Student: The target is a type II toxin-antitoxin system toxin of the PemK/MazF family, from Actinomycetes: MPARGDVAWASMDPTVGREQAKHRQWLVLSEPALHRARGLIIAVPLTHTDRGWSTRVNLTPSGTSPTVAMCEQVKSMSLTRITRVDPAPYPVQLVNQVHEILTLLTGGR

The starting design is an antibody Fv: VH: QITLKESGPTLVKPTQTLTLTCTFSGFSLSTTGMGVSWIRQPPGKALEWLALIFSLGPKFNNPSLKSRLTVTKDTSKNQVVLTMTNMDPVDTATYYCARTERYYPFDYWGQGTLVTVSS VL: DIQMTQSPSSLSTSVGDRVTITCRASQGVSYYLAWYQQKPGKAPKLLIYEASYLQSGVASRFSGSGSGTDFTFTISSLQPEDVATYFCQQYYSTHQTFGQGTKLEIK

Co-folded model of the target and the binder:
Amino acid sequence: MPARGDVAWASMDPTVGREQAKHRQWLVLSEPALHRARGLIIAVPLTHTDRGWSTRVNLTPSGTSPTVAMCEQVKSMSLTRITRVDPAPYPVQLVNQVHEILTLLTGGR
Amino acid sequence: QITLKESGPTLVKPTQTLTLTCTFSGFSLSTTGMGVSWIRQPPGKALEWLALIFSLGPKFNNPSLKSRLTVTKDTSKNQVVLTMTNMDPVDTATYYCARTERYYPFDYWGQGTLVTVSS
Amino acid sequence: DIQMTQSPSSLSTSVGDRVTITCRASQGVSYYLAWYQQKPGKAPKLLIYEASYLQSGVASRFSGSGSGTDFTFTISSLQPEDVATYFCQQYYSTHQTFGQGTKLEIK
């Protein structure tokens, strides 16, 4: 069962525009209670191309290629789309940074 | 049984570089979600978080000290090393290393080592 | 930075009394708050995590409550071995911060 900070691999159905369509990593934001109750996660996709946009959180490990959470592309998805979970989760403090950006993007302060 | 222990010099002169080693047992930094943090406490004052390194590799430094701090790890030796440049008498403190886990705060601490900075 | 303000700064009371210490965050920290006990010459010991959960091996007389910005730590019946300084800590942000501490003494 995925938890906040887990990195899940999943594919989305074909999308239009700037939405994510390929099999890729997703940072799990939602609590396990949602996952158990509804069979869903809420997550943001990860990319290895850092364009410096303010809607993105840098998760890059030291000395490696860029890894950035694309907060503006947050999705709800079925647990059945998850093919695997990476062995090393991100710390909750980084998940909280993504939460702060999502709050700003949805009109919160 | 989980243990951590700080080692390094107890007396440092102003402008010198401090190097402290945290040696731990009972857990590994190759384990999912594990991290080690450095925290200091000046005599009679509050705890101050310094730096944090996780098994995944992200590092976080206290922003007021970030240019002075380097944290590295050697997973095979169960060690984390703090390097702090340009020491000053105000840096006199007990230095602790502590374990952190993605949902837990600092659950296991070393005994601490007092570092005195004086000429 | 998220500032943590503890109250009171010191407290002197009797064995068996109920002790209450408060901690206020300058910004919301949800439930990512911990309480520590520190005895003289010793490292801090984690007592409470996620604002209200008792760490394994910690006596049941210790408890915590609160969320967001306002948090309370309670010792239901003070024991002689509880003489220490108590600290709150937020771990919501990457720059983790501690309260200034409350020194607890027995009369």

How does it sit on the toxin?

Tutor: Its heavy chain (HC) covers the target loop from Pro87 to Pro91 and reaches Arg4, Asp6 and Leu94. Its light chain (LC) lies along the target helix bearing Val92, Gln93, Asn96 and Glu100, and hydrogen bonds to Arg4 and Glu31. Numbering is sequential along each chain. All structures and binding effects here are model predictions, so experiments might disagree.

Student: HC Tyr103, in CDR-H3, rests against target Arg4 and Val92 and hydrogen bonds to the Arg4 backbone. What does Y103W do?

Tutor: It is predicted to bind worse than the start. No reliable pose emerges, so it is only a guess that the larger ring fits poorly.

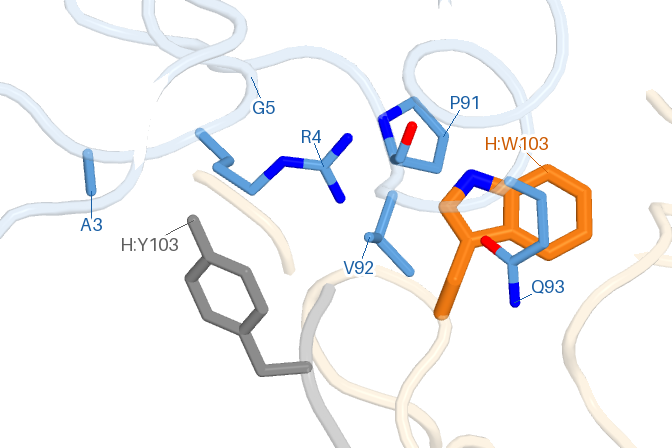
HC Y103W overlaid on the earlier pose near target Arg4 and Val92, with the old side chain gray, the new one orange and target residues blue. Dashes in these pictures mark polar contacts in a single prediction; a bond that most other predictions lack is treated as absent in the text.

Student: And HC Y103E, replacing the same ring with an acid?

Tutor: That also ranks lower, with its placement uncertain. Since neither a bigger ring nor a charge substitutes, tyrosine's particular shape may matter.

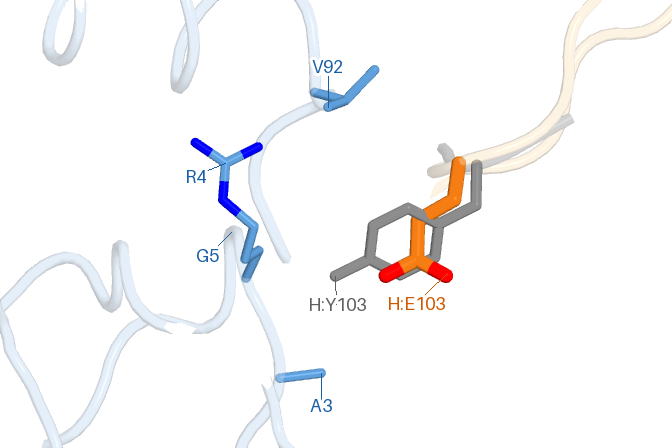
HC Y103E beside target Ala3, Arg4 and Val92.

Student: HC Thr32, in CDR-H1, touches target Pro87, Ala88 and Pro89 and hydrogen bonds to the Pro87 backbone. How does T32F fare?

Tutor: It is a predicted loss. The new contacts are unclear, but a rigid ring with no polar group may suit this loop poorly.

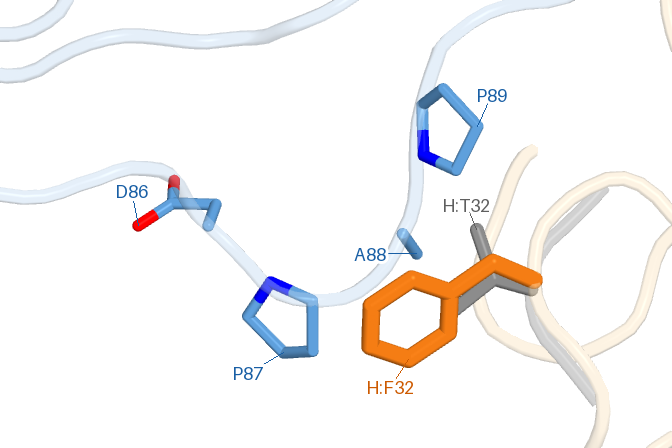
HC T32F beside target Pro87, Ala88 and Pro89.

Student: What about HC T32R at that same loop?

Tutor: It ranks about level, so the start remains the running best. Arginine keeps the contact with target Pro89 and forms a salt bridge with Asp6, perhaps offsetting the lost hydrogen bond. Elsewhere, HC Phe60 gains target Pro91, while HC Tyr103 loses target Val92.

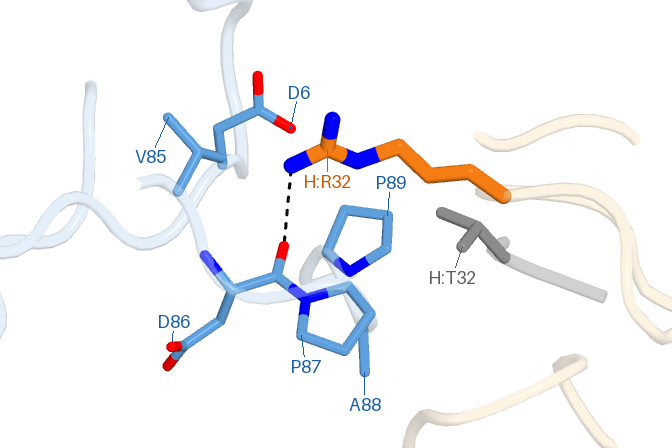
HC T32R with target Asp6, Pro87 and Pro89.

Student: LC Tyr92, in CDR-L3, lies against target Asn96 and Glu100, hydrogen bonding to both, to Asn96 through its own backbone. What happens with Y92N?

Tutor: The variant is predicted to bind worse and has no dependable pose. Asparagine may be too short to cover the helix as the ring does.

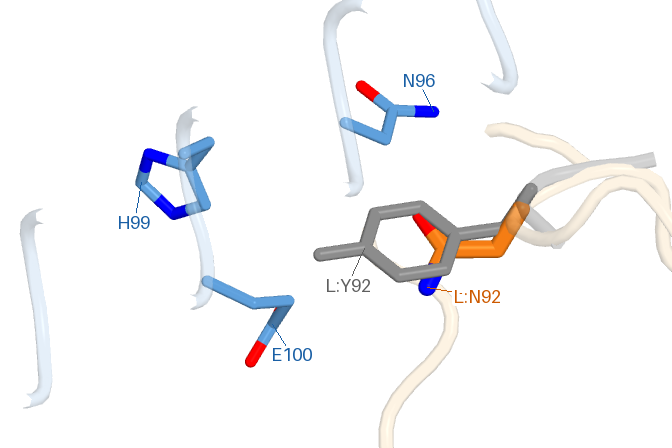
LC Y92N overlaid on the earlier pose near target Asn96, His99 and Glu100.

Student: HC Pro58, in CDR-H2, touches target Leu94. How does P58Q compare?

Tutor: It ranks higher and becomes the running best. Glutamine keeps target Leu94 and also reaches Tyr90. Its length probably helps, though removing proline's backbone constraint could contribute too.

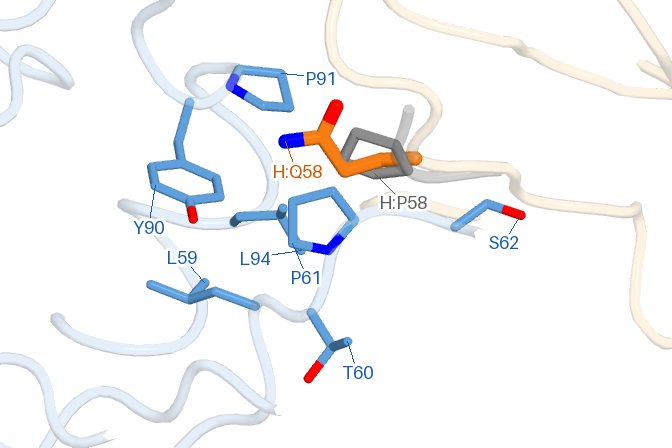
HC P58Q among target Pro61, Tyr90 and Leu94.

Student: LC Gln96, in CDR-L3, only grazes target Gln93. What does Q96S do on top of HC P58Q?

Tutor: It gives a predicted loss. Its contacts cannot be read with confidence, but serine may be too short to reach the target at all.

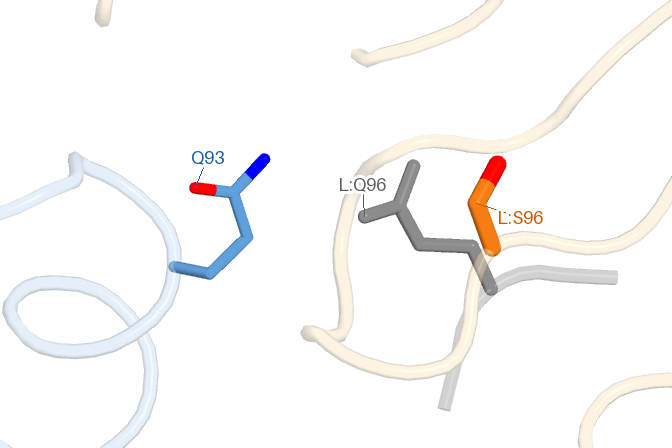
LC Q96S near target Gln93.

Student: HC Phe54, in CDR-H2, sits against target Pro91, and the backbone of LC Tyr91, in CDR-L3, hydrogen bonds to target Gln93. What if HC F54L and LC Y91N come together?

Tutor: The pair ranks below the running best. Both interactions persist, so the contacts do not explain the loss, and neither mutation can be blamed alone.

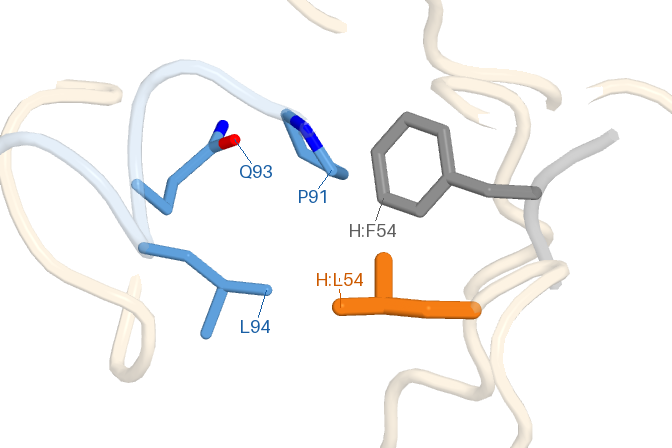
HC F54L with target Pro91, Gln93 and Leu94.

Student: And HC F54H by itself, changing the ring that meets target Pro91?

Tutor: That is predicted to bind better, and it joins HC P58Q in the running best. Histidine still touches target Pro91, so no new contact explains the gain. A smaller, more polar ring may suit the edge of this loop.

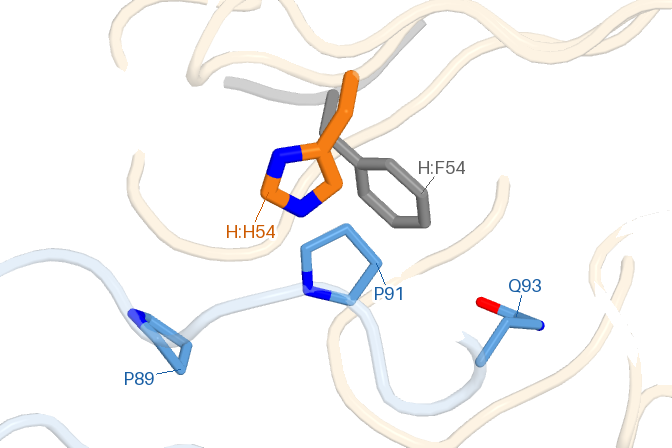
HC F54H with target Pro89, Pro91 and Gln93.

Student: Nearby, HC Leu56 leans on target Ala88 and Tyr90. What comes of L56I?

Tutor: It ranks lower. Isoleucine keeps the same partners, and HC Gln58 even gains a hydrogen bond to the backbone of target Thr60, so the contacts leave this unexplained. Branching close to the backbone might be awkward here.

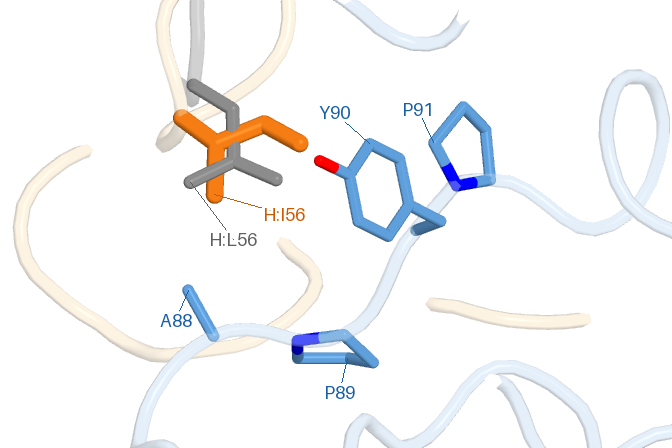
HC L56I beside target Ala88 and Tyr90.

Student: LC Tyr32, in CDR-L1, hydrogen bonds to target Arg4 and touches Val92. How about Y32M?

Tutor: The predicted loss is large, and no pose is trustworthy. Methionine has neither the hydroxyl nor the flat ring, so it probably cannot serve both the polar and the nonpolar partner.

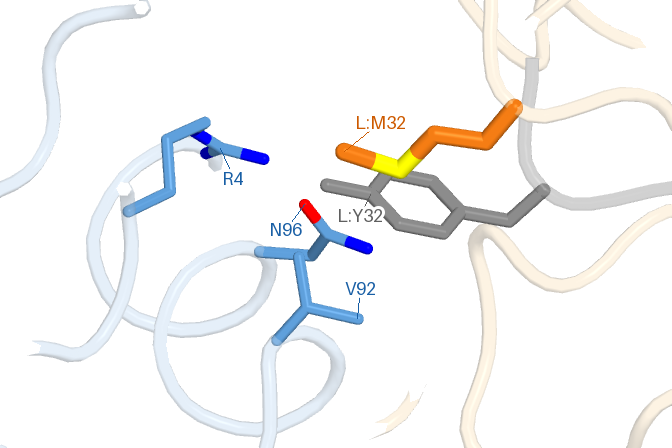
LC Y32M near target Arg4, Val92 and Asn96.

Student: HC Thr32 now touches target Pro87 and Ala88, still bonding to the Pro87 backbone, while HC Leu56 meets target Ala88 and Tyr90. What about T32M with L56V?

Tutor: Together they are predicted to bind far worse, with no settled placement. Valine branches early, like isoleucine, and methionine lacks threonine's hydroxyl. Either could hurt, and this trial cannot separate them.

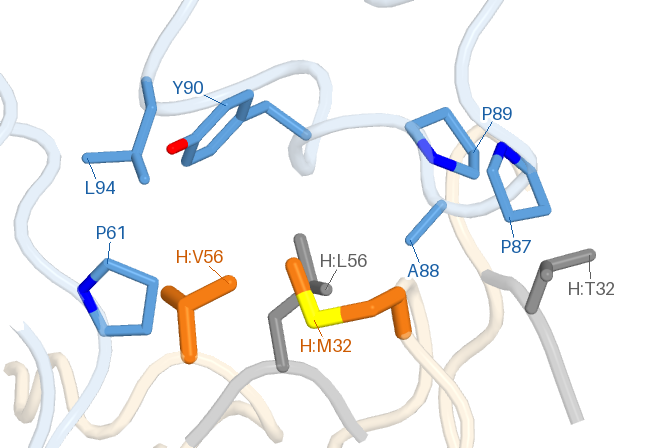
HC L56V and HC T32M along target Pro87, Ala88, Pro89 and Tyr90.

Student: HC Phe60, in CDR-H2, contacts target Pro91 and Leu94, and LC Gln96 still just brushes target Gln93. How do HC F60L and LC Q96N fare together?

Tutor: They rank far higher, and both enter the running best. HC Leu60 nestles against target Gln93 and Leu94, and LC Asn96 hydrogen bonds to that same Gln93. Other contacts shift: HC Leu52 gains target Pro91, HC His54 gains target Tyr90, and HC Thr32 trades target Pro87 and Ala88, hydrogen bond included, for Pro89. The smaller side chains may let the antibody settle closer around the start of the helix, but the credit belongs to the pair.

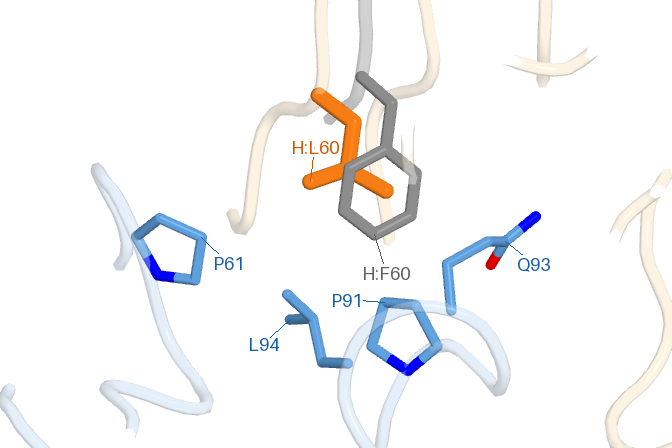
HC F60L with target Pro91, Gln93 and Leu94.

Student: HC Tyr104, in CDR-H3, has no lasting contact with the target. Does Y104I matter?

Tutor: The ranking is essentially unchanged, and the mutation is not kept. Isoleucine makes no consistent contact either, which may be why, although HC Gln58 picks up target Pro91 and LC Tyr91 picks up target Val92.

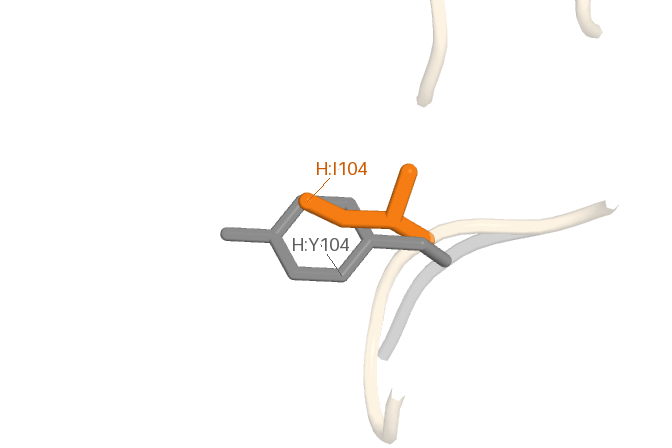
HC Y104I, with no target residue close enough to draw.

Student: LC Tyr53, in CDR-L2, also lacks a regular partner on the target. What does Y53T do?

Tutor: It is predicted to bind about as well, and the running best stands. Threonine likewise stays out of the interface, so there is probably little to gain or lose.

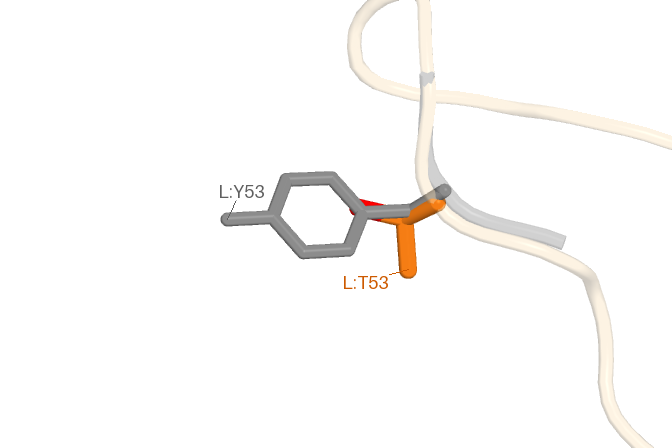
LC Y53T, with no target residue within drawing range.

Student: LC Tyr92 still lies on target Asn96 and Glu100 and bonds to both. What about Y92Q?

Tutor: It ranks far lower. Glutamine hydrogen bonds to both residues and still rests on target Asn96, but the packing against Glu100 is gone, as is that of LC Tyr31 against target Glu31. Taken with Y92N, this suggests that hydrogen bonding cannot replace the ring's broad surface.

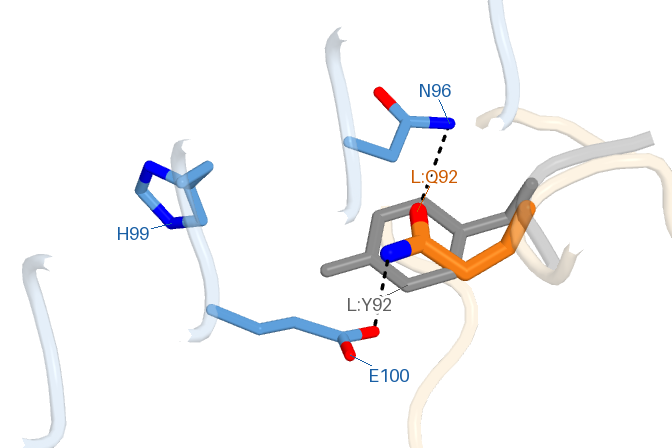
LC Y92Q beside target Asn96, His99 and Glu100.

Student: HC His54 touches target Tyr90 and Pro91, while LC Tyr32 bonds to target Arg4 and touches Val92 and Asn96. What follows from HC H54F with LC Y32D?

Tutor: A large predicted loss, with no clear pose. H54F undoes an earlier gain, and Y32D removes a ring that methionine also fails to replace. Both plausibly contribute, in unknown shares.

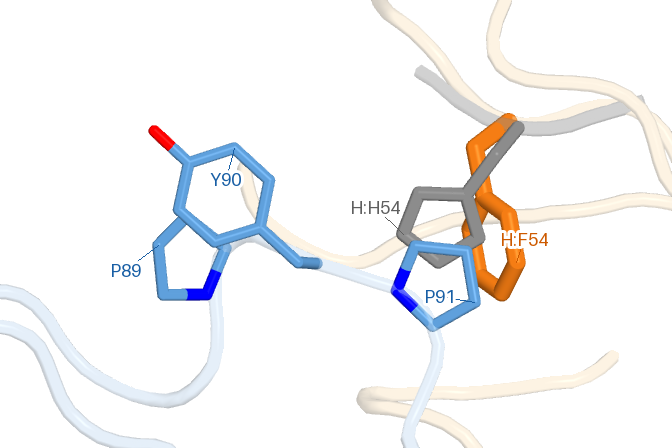
HC H54F overlaid on the earlier pose near target Pro89, Tyr90 and Pro91.

Student: Which design ranks highest overall?

Tutor: The one carrying HC F54H, P58Q and F60L with LC Q96N. It is predicted to bind far better than the start, and its interface is modelled with confidence.

Its sequence is: VH: QITLKESGPTLVKPTQTLTLTCTFSGFSLSTTGMGVSWIRQPPGKALEWLALIHSLGQKLNNPSLKSRLTVTKDTSKNQVVLTMTNMDPVDTATYYCARTERYYPFDYWGQGTLVTVSS VL: DIQMTQSPSSLSTSVGDRVTITCRASQGVSYYLAWYQQKPGKAPKLLIYEASYLQSGVASRFSGSGSGTDFTFTISSLQPEDVATYFCQQYYSTHNTFGQGTKLEIK

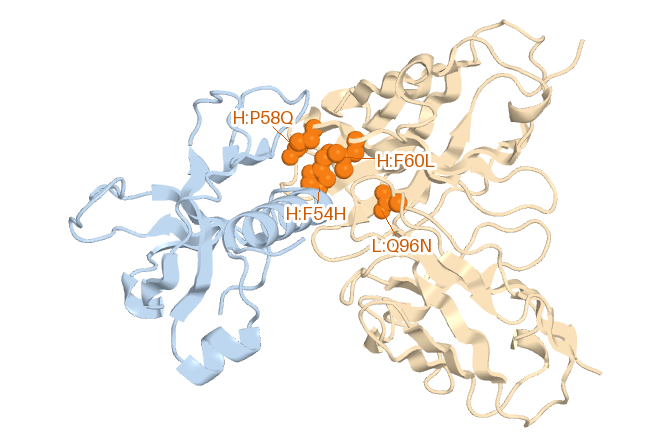
The whole final complex, with the target pale blue, the binder pale orange and side chains that differ from the start as orange spheres.

Student: So what does this target want from a binder?

Tutor: Along the target helix, the predictions favor tyrosines, which combine packing with hydrogen bonding: LC Tyr92 on target Asn96 and Glu100, and LC Tyr32 between target Arg4, Val92 and Asn96. Tyrosine is also preferred at HC position 103, where in the final model it touches target Ala3 and Ala88 and bonds to Asp6.

Around target Tyr90, Pro91 and Leu94, they favor medium-sized side chains in CDR-H2: a small polar ring at HC His54, leucine at HC position 56 and a flexible amide at HC Gln58. In the final model that glutamine lies on target Thr60 and Pro61, while HC Leu56 and Lys59 form backbone-to-backbone hydrogen bonds with target Thr64 and Pro61, respectively. At target Gln93, the favored combination is nonpolar HC Leu60 with the short amide of LC Asn96.

The predictions argue against replacing those tyrosines, and against phenylalanine at HC position 32, early branching at HC position 56 and serine at LC position 96. HC position 104 and LC position 53 appear tolerant, at least of the mutations tried.